# Side-chain replacements in a minibinder against HisH

The binder covers a surface of HisH, a subunit of bacterial imidazole glycerol phosphate synthase, where strands bearing aromatic side chains meet polar, largely basic helices and loops. It is an 86-residue minibinder and lays its first two helices across this site.

Target sequence: MIAILDFGMGNIQSIRNMFKKAGIESIITSNIDEIKAADKYLLPGVGSFDYGMINLKKSSFFKTLKEEVLENKKPILGICLGMQLLTNSSEEGVEKGLGWIDAKTIKFNLEDKSLAVPHMGWNKVNPVNQNSIFKNLEENRFYFVHSYHVVCNNEENILGTSFYGNEFTCSINKENIYGVQFHPEKSHKFGMQLLKNFGEM

Starting design: DIEELMEKLDIIIEFHDKIVDAFYTLKDKGLLTNKEMSEELSKMLNELQEYINDLMDSGKPTEEEIEEAIRMLREVLEKFIELVSQ

Modelled complex:
Amino acid sequence: MIAILDFGMGNIQSIRNMFKKAGIESIITSNIDEIKAADKYLLPGVGSFDYGMINLKKSSFFKTLKEEVLENKKPILGICLGMQLLTNSSEEGVEKGLGWIDAKTIKFNLEDKSLAVPHMGWNKVNPVNQNSIFKNLEENRFYFVHSYHVVCNNEENILGTSFYGNEFTCSINKENIYGVQFHPEKSHKFGMQLLKNFGEM
Amino acid sequence: DIEELMEKLDIIIEFHDKIVDAFYTLKDKGLLTNKEMSEELSKMLNELQEYINDLMDSGKPTEEEIEEAIRMLREVLEKFIELVSQ
């Protein structure tokens, strides 16, 4: 059972719907008992870094989530904003991130001024480890919409890269903690397979 | 009714996905030579994707909104055919 964490950030029904299409059981919840009973977590989010961190830290389940992820090593996948919340900080705001992966989030600074920010559209992902959440994907193309991207202090935490003017980190991993910058829930069959891989892990 | 409209939307999504797959497959193989038209089609694909996302998030598209998505899909298909005919 995957718990899709509800802390007031965005519309998360599309994520639940894609898990359903993939045959993976999931619930949208903020209930502590349901979060304790879950096997895995999905950390969603759209919007500002600071608002995301404030809402997450104010949630009744935040302490429980930390224990389940950090102490009990239950898998968690951060999506888009959720990936950025896993890092130490963001140039978008002033709040401290979760710091679960030693990285920071910075704004795109592209030499090619013909490239728009935000980065929006389908783009290829180059996984470092194909036997991870990227397994069984013949093609790693996902939908992106973001103005900020993660930079890892440790190369071992880079799970995948993409290219938009410059190479950037679009997926991260440390032990049971995963993040993707793209939107699997908006990436049709490619996103469905990635979410299925996470759910079956 | 809403169930029937959501089924139409699922079909629209399926066609959009196939065009996205075909477009990027050809682009990756270097088979699309008209850069300006490729960029235009890419923008049209993104616009339709965002429109689809809005309809999916609402969960209650109207008949008019589905017809607009169909119109956008038709324009995407026409541009794709034009591009691959070069």
């Amino acid at each position: 059972m995957i718990a899709i964490l509800d802390f007031g950030m965005g519309n998360i029904q599309s994520i639940r719907n894609m898990f359903k299409k993939a045959g993976i059981e999931s619930i949208i919840t903020s209930n502590i008992d349901e979060i304790k009973a879950a096997d895995k977590y999905l950390l969603p989010g759209v919007g500002s870094f600071d608002y995301g961190m404030i809402n997450l830290k104010k949630s009744s389940f935040f302490k429980t989530l930390k224990e389940e992820v950090l102490e009990n090593k239950k898998p968690i996948l951060g999506i888009c904003l959720g990936m950025q919340l896993l890092t130490n900080s963001s140039e978008e705001g002033v709040e401290k991130g979760l710091g679960w992966i030693d990285a920071k989030t910075i704004k795109f600074n592209l030499e090619d001024k013909s490239l728009a920010v935000p980065h929006m559209g389908w783009n290829k992902v180059n996984p470092v480890n194909q036997n991870s959440i990227f397994k069984n994907l013949e093609e790693n193309r996902f939908y992106f919409v973001h103005s900020y991207h993660v930079v890892c202090n440790n190369e071992e935490n880079i799970l995948g890269t993409s290219f938009y003017g410059n190479e950037f980190t679009c997926s991260i991993n440390k032990e049971n903690i995963y993040g993707v910058q793209f939107h699997p829930e908006k990436s049709h069959k490619f996103g469905m397979q990635l979410l299925k891989n996470f759910g079956e892990m | 009714d809403i169930e029937e409209l959501m089924e139409k939307l699922d079909i629209i999504i399926e066609f959009h996905d196939k065009i996205v797959d075909a477009f990027y497959t050809l682009k990756d193989k270097g088979l699309l030579t008209n850069k300006e038209m490729s960029e235009e089609l890419s923008k049209m694909l993104n616009e339709l994707q965002e429109y689809i996302n809005d309809l999916m998030d609402s969960g209650k598209p109207t008949e008019e909104e589905i017809e607009e998505a169909i119109r956008m899909l038709r324009e995407v298909l026409e541009k794709f055919i034009e591009l691959v005919s070069q």

All structures and binding outcomes here are computed by a model, not measured. Each round alters the working design, the best so far, and is compared with it. Residues belong to the binder unless assigned to the target.

## Round 1: Y24E/Q49M

Y24 in helix 1 rests against target W122 and R141, while Q49 in helix 2 contacts target W122 and Y143 and hydrogen-bonds to target H188. The variant is a poorer predicted binder and is dropped. It has no reliable placement; lost aromatic packing or the lost hydrogen bond could be responsible.

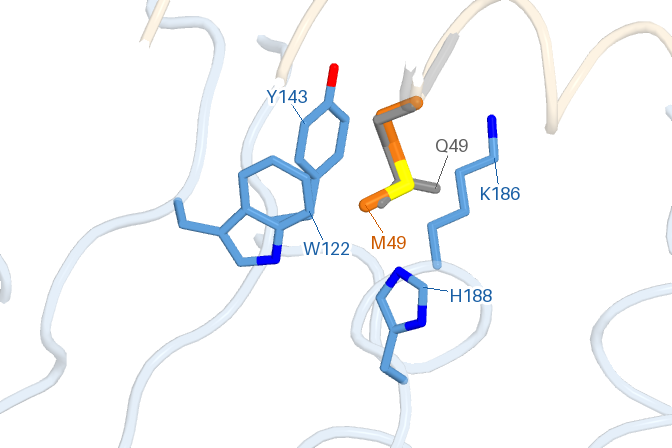
Q49M superposed on the earlier pose near target W122, Y143, K186 and H188, with the old side chain gray, the new orange and target residues blue. Only one of the repeated predictions is pictured each time, with dashes for its possible hydrogen bonds; some don't hold up in repeat predictions, and the text doesn't count them.

## Round 2: D28N/M56E

D28 in helix 1 pairs with target R141 but lies near the like-charged target E139; M56 in helix 2 has no stable contact. These replacements give a better predicted binder, which becomes the working design. E56 forms a salt bridge with target K186, N28 makes no lasting contact, and D21 takes up target R141. Both the added charge pairing and the relieved repulsion may help.

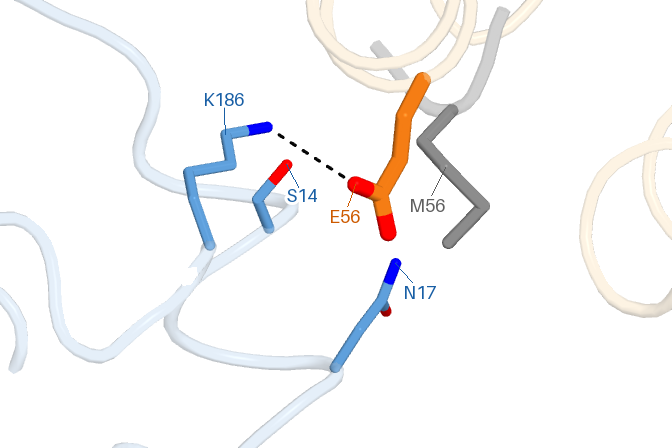
M56E beside target S14, N17 and K186.

## Round 3: E50S/E56R

E50 in helix 2 contacts target M120 and hydrogen-bonds to target Y143, and E56 pairs with target K186. The result, a far poorer predicted binder, is discarded. Its position is uncertain, but arginine plausibly repels the lysine, and serine may be too short to replace E50.

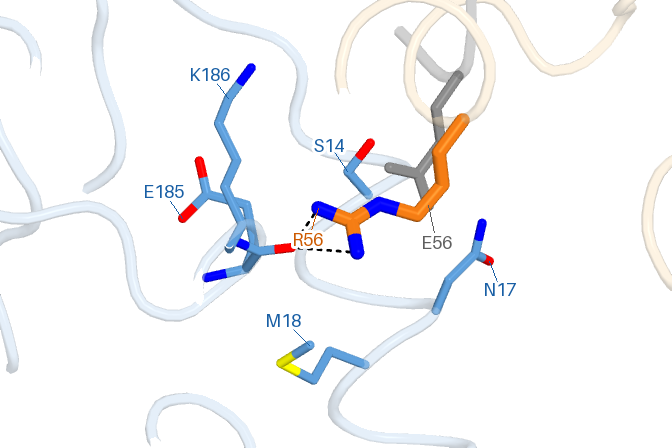
E56R among target S14, N17, M18, E185 and K186.

## Round 4: D21E/E56R

D21 in helix 1 bridges target R141 and K189, while E56 bridges target K186. This variant is also a much poorer predicted binder and is not kept. No dependable pose emerges. The shared E56R makes charge reversal the main suspect, although it is never tested alone.

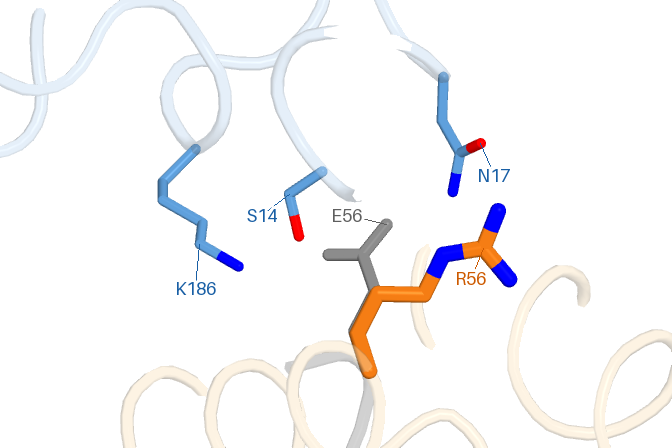
E56R superposed on the earlier pose near target S14, N17 and K186.

## Round 5: D17G/D21Q

In helix 1, D17 lies against target H188 and D21 pairs with target R141 and K189. Replacing both yields a far poorer predicted binder, so the acids stay. The variant cannot be placed reliably. Glutamine lacks the charge for salt bridges, and glycine may loosen the helix.

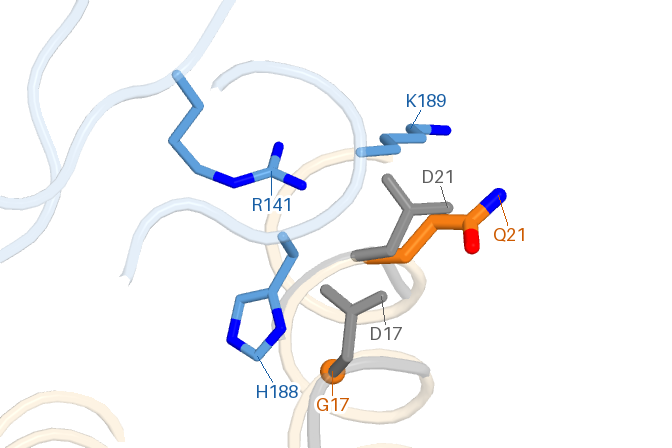
D17G/D21Q superposed on the earlier pose near target R141, H188 and K189.

## Round 6: V20R/D57H

V20 in helix 1 touches target W122 and R141; D57 in helix 2 hydrogen-bonds to target N11 and S14 and pairs with target K186. A much poorer predicted binder results and is set aside. Its contacts are unresolved, but adding a base and removing an acid probably suits this basic surface badly.

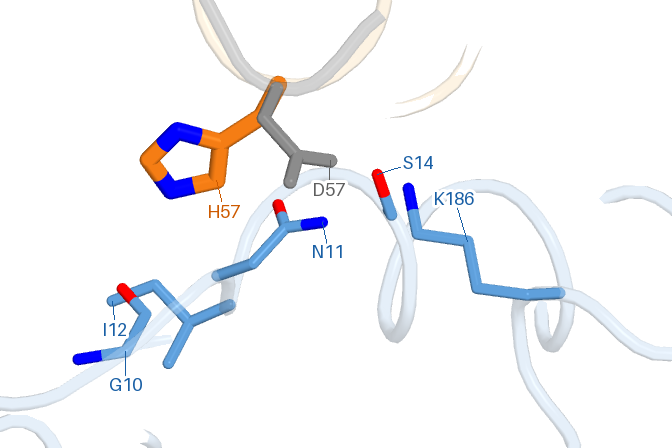
D57H superposed on the earlier pose near target N11, S14 and K186.

## Round 7: N46V/E50Y

N46 in helix 2 grazes target M120, G121, W122 and Y143, while E50 contacts target M120 and Y143. The variant is a comparable predicted binder, and the working design stands. V46 and L45 now meet target W122, and Y50 keeps only target M120. New hydrophobic packing may offset the lost hydrogen bond to target Y143.

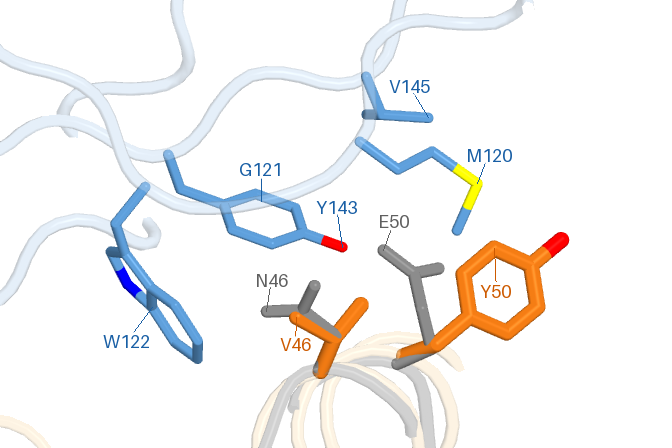
N46V/E50Y beside target M120, W122 and Y143.

## Round 8: D17T/E56T

Threonines replace D17, next to target H188, and E56, the partner of target K186. This far poorer predicted binder is rejected. No trustworthy pose is available, but two negative charges are gone, and β-branched threonine may weaken both helices.

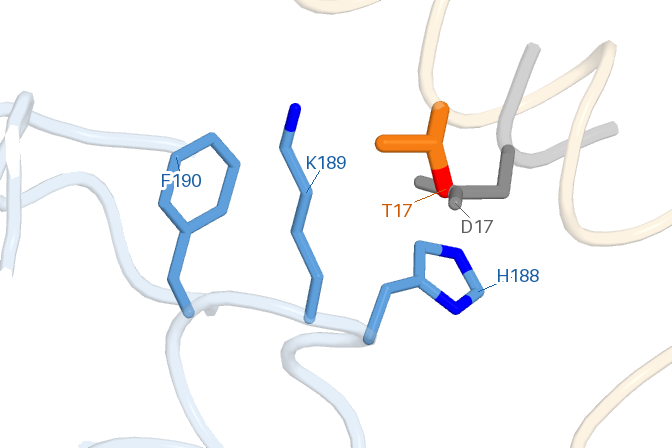
D17T near target H188, K189 and F190.

## Round 9: N53F

N53 in helix 2 leans on target K186. With phenylalanine the design is a better predicted binder, and the replacement is carried forward. The ring reaches target K186 and H188, probably burying more surface. H16, Q49 and E56 gain hydrogen bonds to the target's H188, K186 backbone and S14, respectively, although D57 loses its bonds to target N11 and K186.

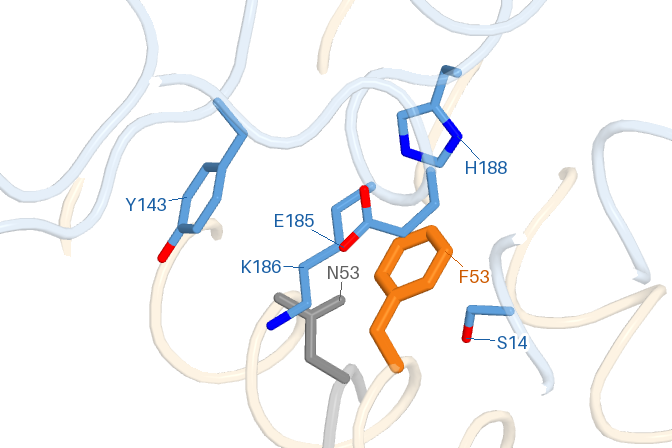
N53F among target Y143, E185, K186 and H188.

## Round 10: I13G

I13 in helix 1 only brushes target H188. The glycine variant is a far poorer predicted binder, so isoleucine remains. That light contact persists, but F53 leaves target H188 and E56 leaves target S14. The effect is probably indirect, through a less stable helix or altered packing within the binder.

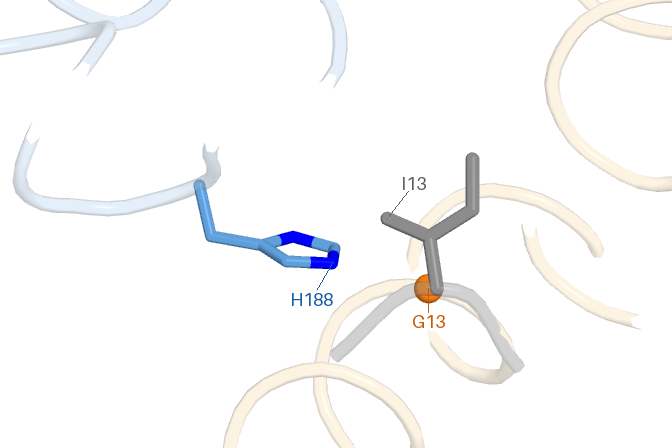
I13G beside target H188.

## Round 11: I11E/D17E

I11 in helix 1 has no persistent target contact, and D17 sits against target H188. The pair produces a better predicted binder and enters the working design. E17 keeps that contact and adds a hydrogen bond to the backbone of target K189, while E11 stays off the interface. Glutamate's longer reach at position 17 is a plausible cause, though neither replacement is isolated.

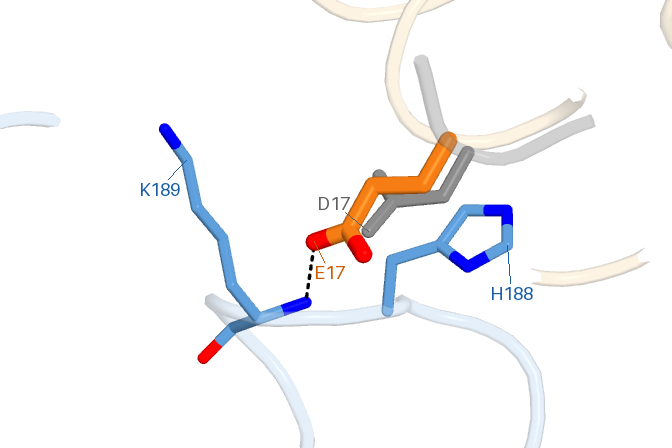
D17E beside target H188 and K189.

## Round 12: E17D/Y24D

E17 bonds to the backbone of target K189, and Y24 covers target W122 and R141. Two aspartates make a much poorer predicted binder, which is abandoned. D17 loses the backbone bond. D24 pairs with target R141 but gives up target W122 and lies near the acidic target E139. The new salt bridge apparently cannot repay these combined costs.

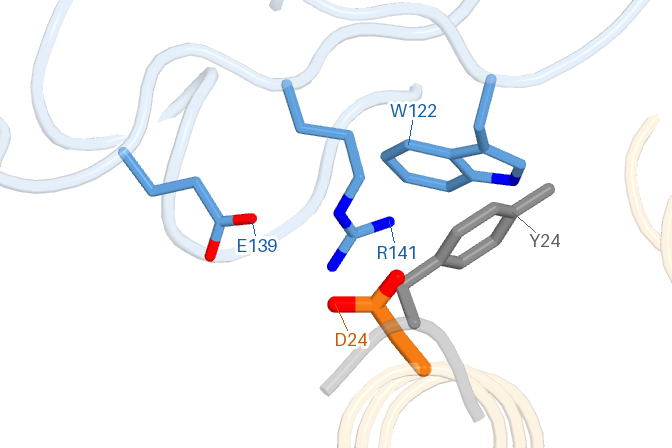
Y24D near target W122, E139 and R141.

## Round 13: D57Y

D57 touches target N11 and hydrogen-bonds to the target's Q13 and S14 backbone and S14 side chain. Tyrosine gives a far poorer predicted binder and is not retained. It still touches target N11 but bonds to the backbone of target G10 instead. A compact carboxylate likely fits the backbone amides at the start of this target helix better than a bulky ring.

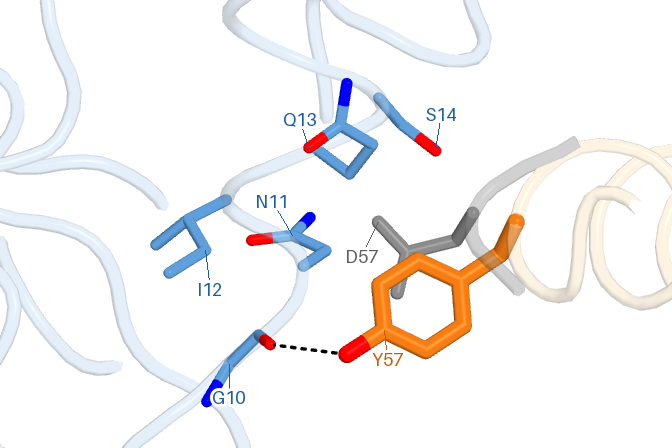
D57Y beside target G10, N11, Q13 and S14.

## Round 14: V20M/F53N

V20 contacts target W122, and F53 spans target K186 and H188. The variant is a much poorer predicted binder, leaving the working design unchanged. M20 still meets target W122, whereas N53 reaches only target K186. Round 9 suggests that losing the ring matters, though methionine may add to the cost.

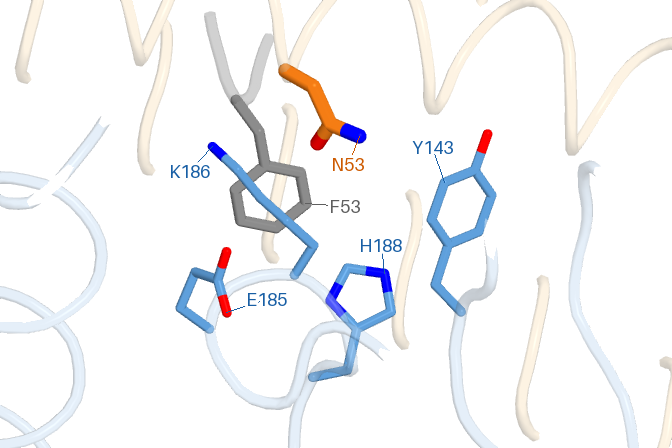
F53N among target Y143, E185, K186 and H188.

## Round 15: Q49V

Q49 lies against target W122 and Y143, hydrogen-bonding to the former and to the backbone of target K186. Valine makes a better predicted binder and is adopted. It retains only target Y143, so the contacts do not explain the gain. A small nonpolar group may be cheaper to bury than an amide.

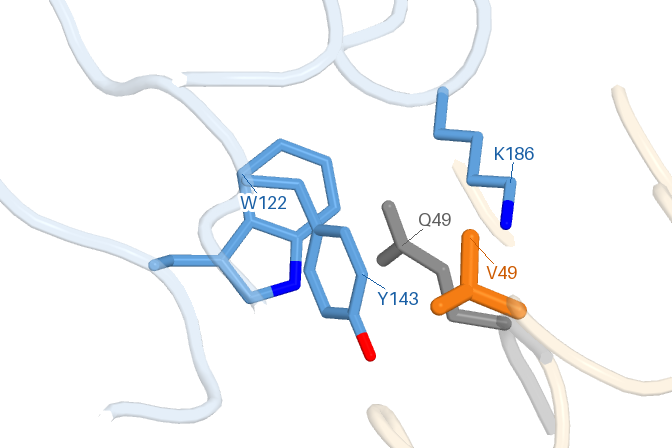
Q49V beside target W122, Y143 and K186.

## Round 16: V49R/F53Y

V49 touches target Y143, and F53 rests on target E185, K186 and H188. The outcome is a far poorer predicted binder, and neither replacement is kept. Its pose is undetermined. Arginine may bring unwelcome bulk and charge near target K186, or the tyrosine hydroxyl may lack room.

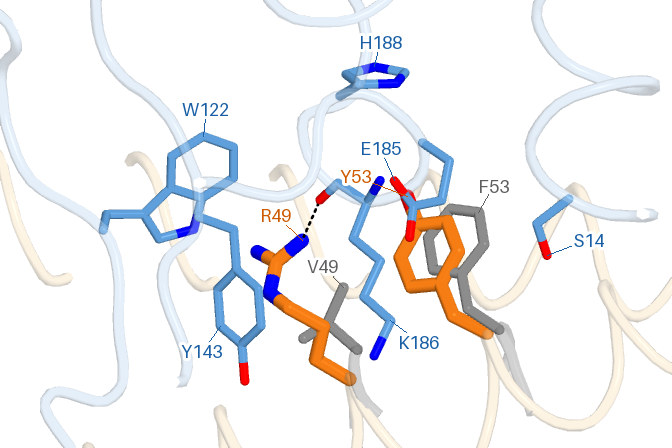
V49R/F53Y near target W122, Y143, E185, K186 and H188.

## Round 17: I13T/N46F

I13 skims target H188, while N46 contacts target M120 and Y143. This combination is a much poorer predicted binder and is dropped. F46 extends to target V145, but F53 loses target H188 and E56 loses its hydrogen bond to target S14. Similar losses follow I13G, which implicates position 13 without clearing N46F.

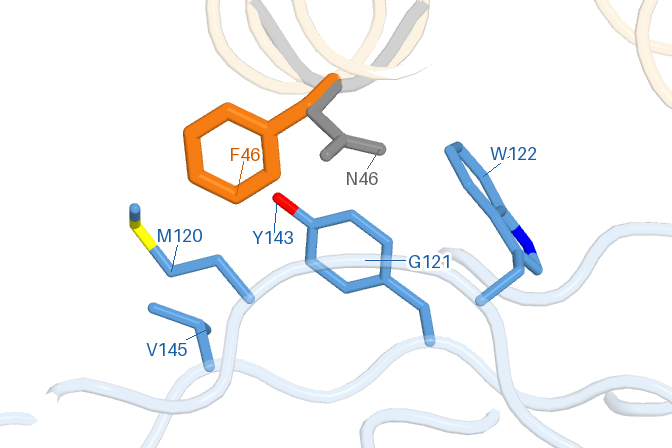
N46F beside target M120, W122, Y143 and V145.

## The design carrying I11E/D17E/D28N/Q49V/N53F/M56E

The working design from round 15 is the best overall. It is a far better predicted binder than the starting design, with a confidently modelled interface.

Final design: DIEELMEKLDEIIEFHEKIVDAFYTLKNKGLLTNKEMSEELSKMLNELVEYIFDLEDSGKPTEEEIEEAIRMLREVLEKFIELVSQ

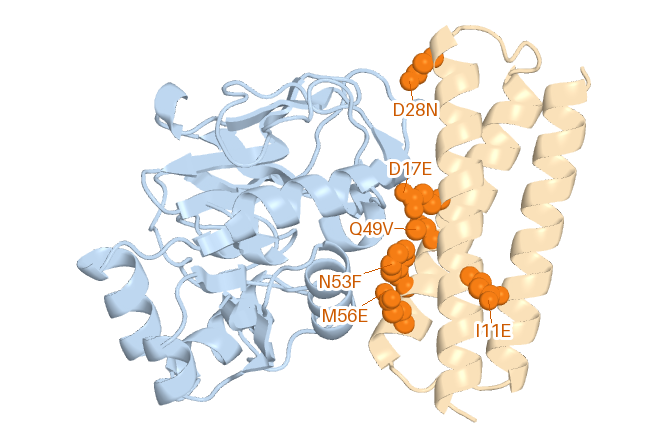
The final complex, with the target pale blue, the binder pale orange and side chains that differ from the start as orange spheres.

The predictions favor nonpolar packing bordered by acids. The packing comes from phenylalanine at 53 on target E185, K186 and H188, a small hydrophobic residue at 49 on target Y143, and V20 and aromatic Y24 on target W122. Around these, E17 reaches the backbone of target K189, D21 pairs with target R141 and K189, E50 engages target Y143 and K186, E56 bonds to target S14 and N17, and D57 meets the backbone of target Q13 and S14.

Single replacements support V49, F53, D57 and the largely noncontacting I13; the other preferences rest on paired changes, and positions 46 and 50 show some tolerance. The predictions argue against adding positive charge toward this basic surface, removing the acids at 17, 21, 56 or 57, trading the rings at 24 and 53 for small polar or acidic groups, and placing glycine or threonine in the interface helices.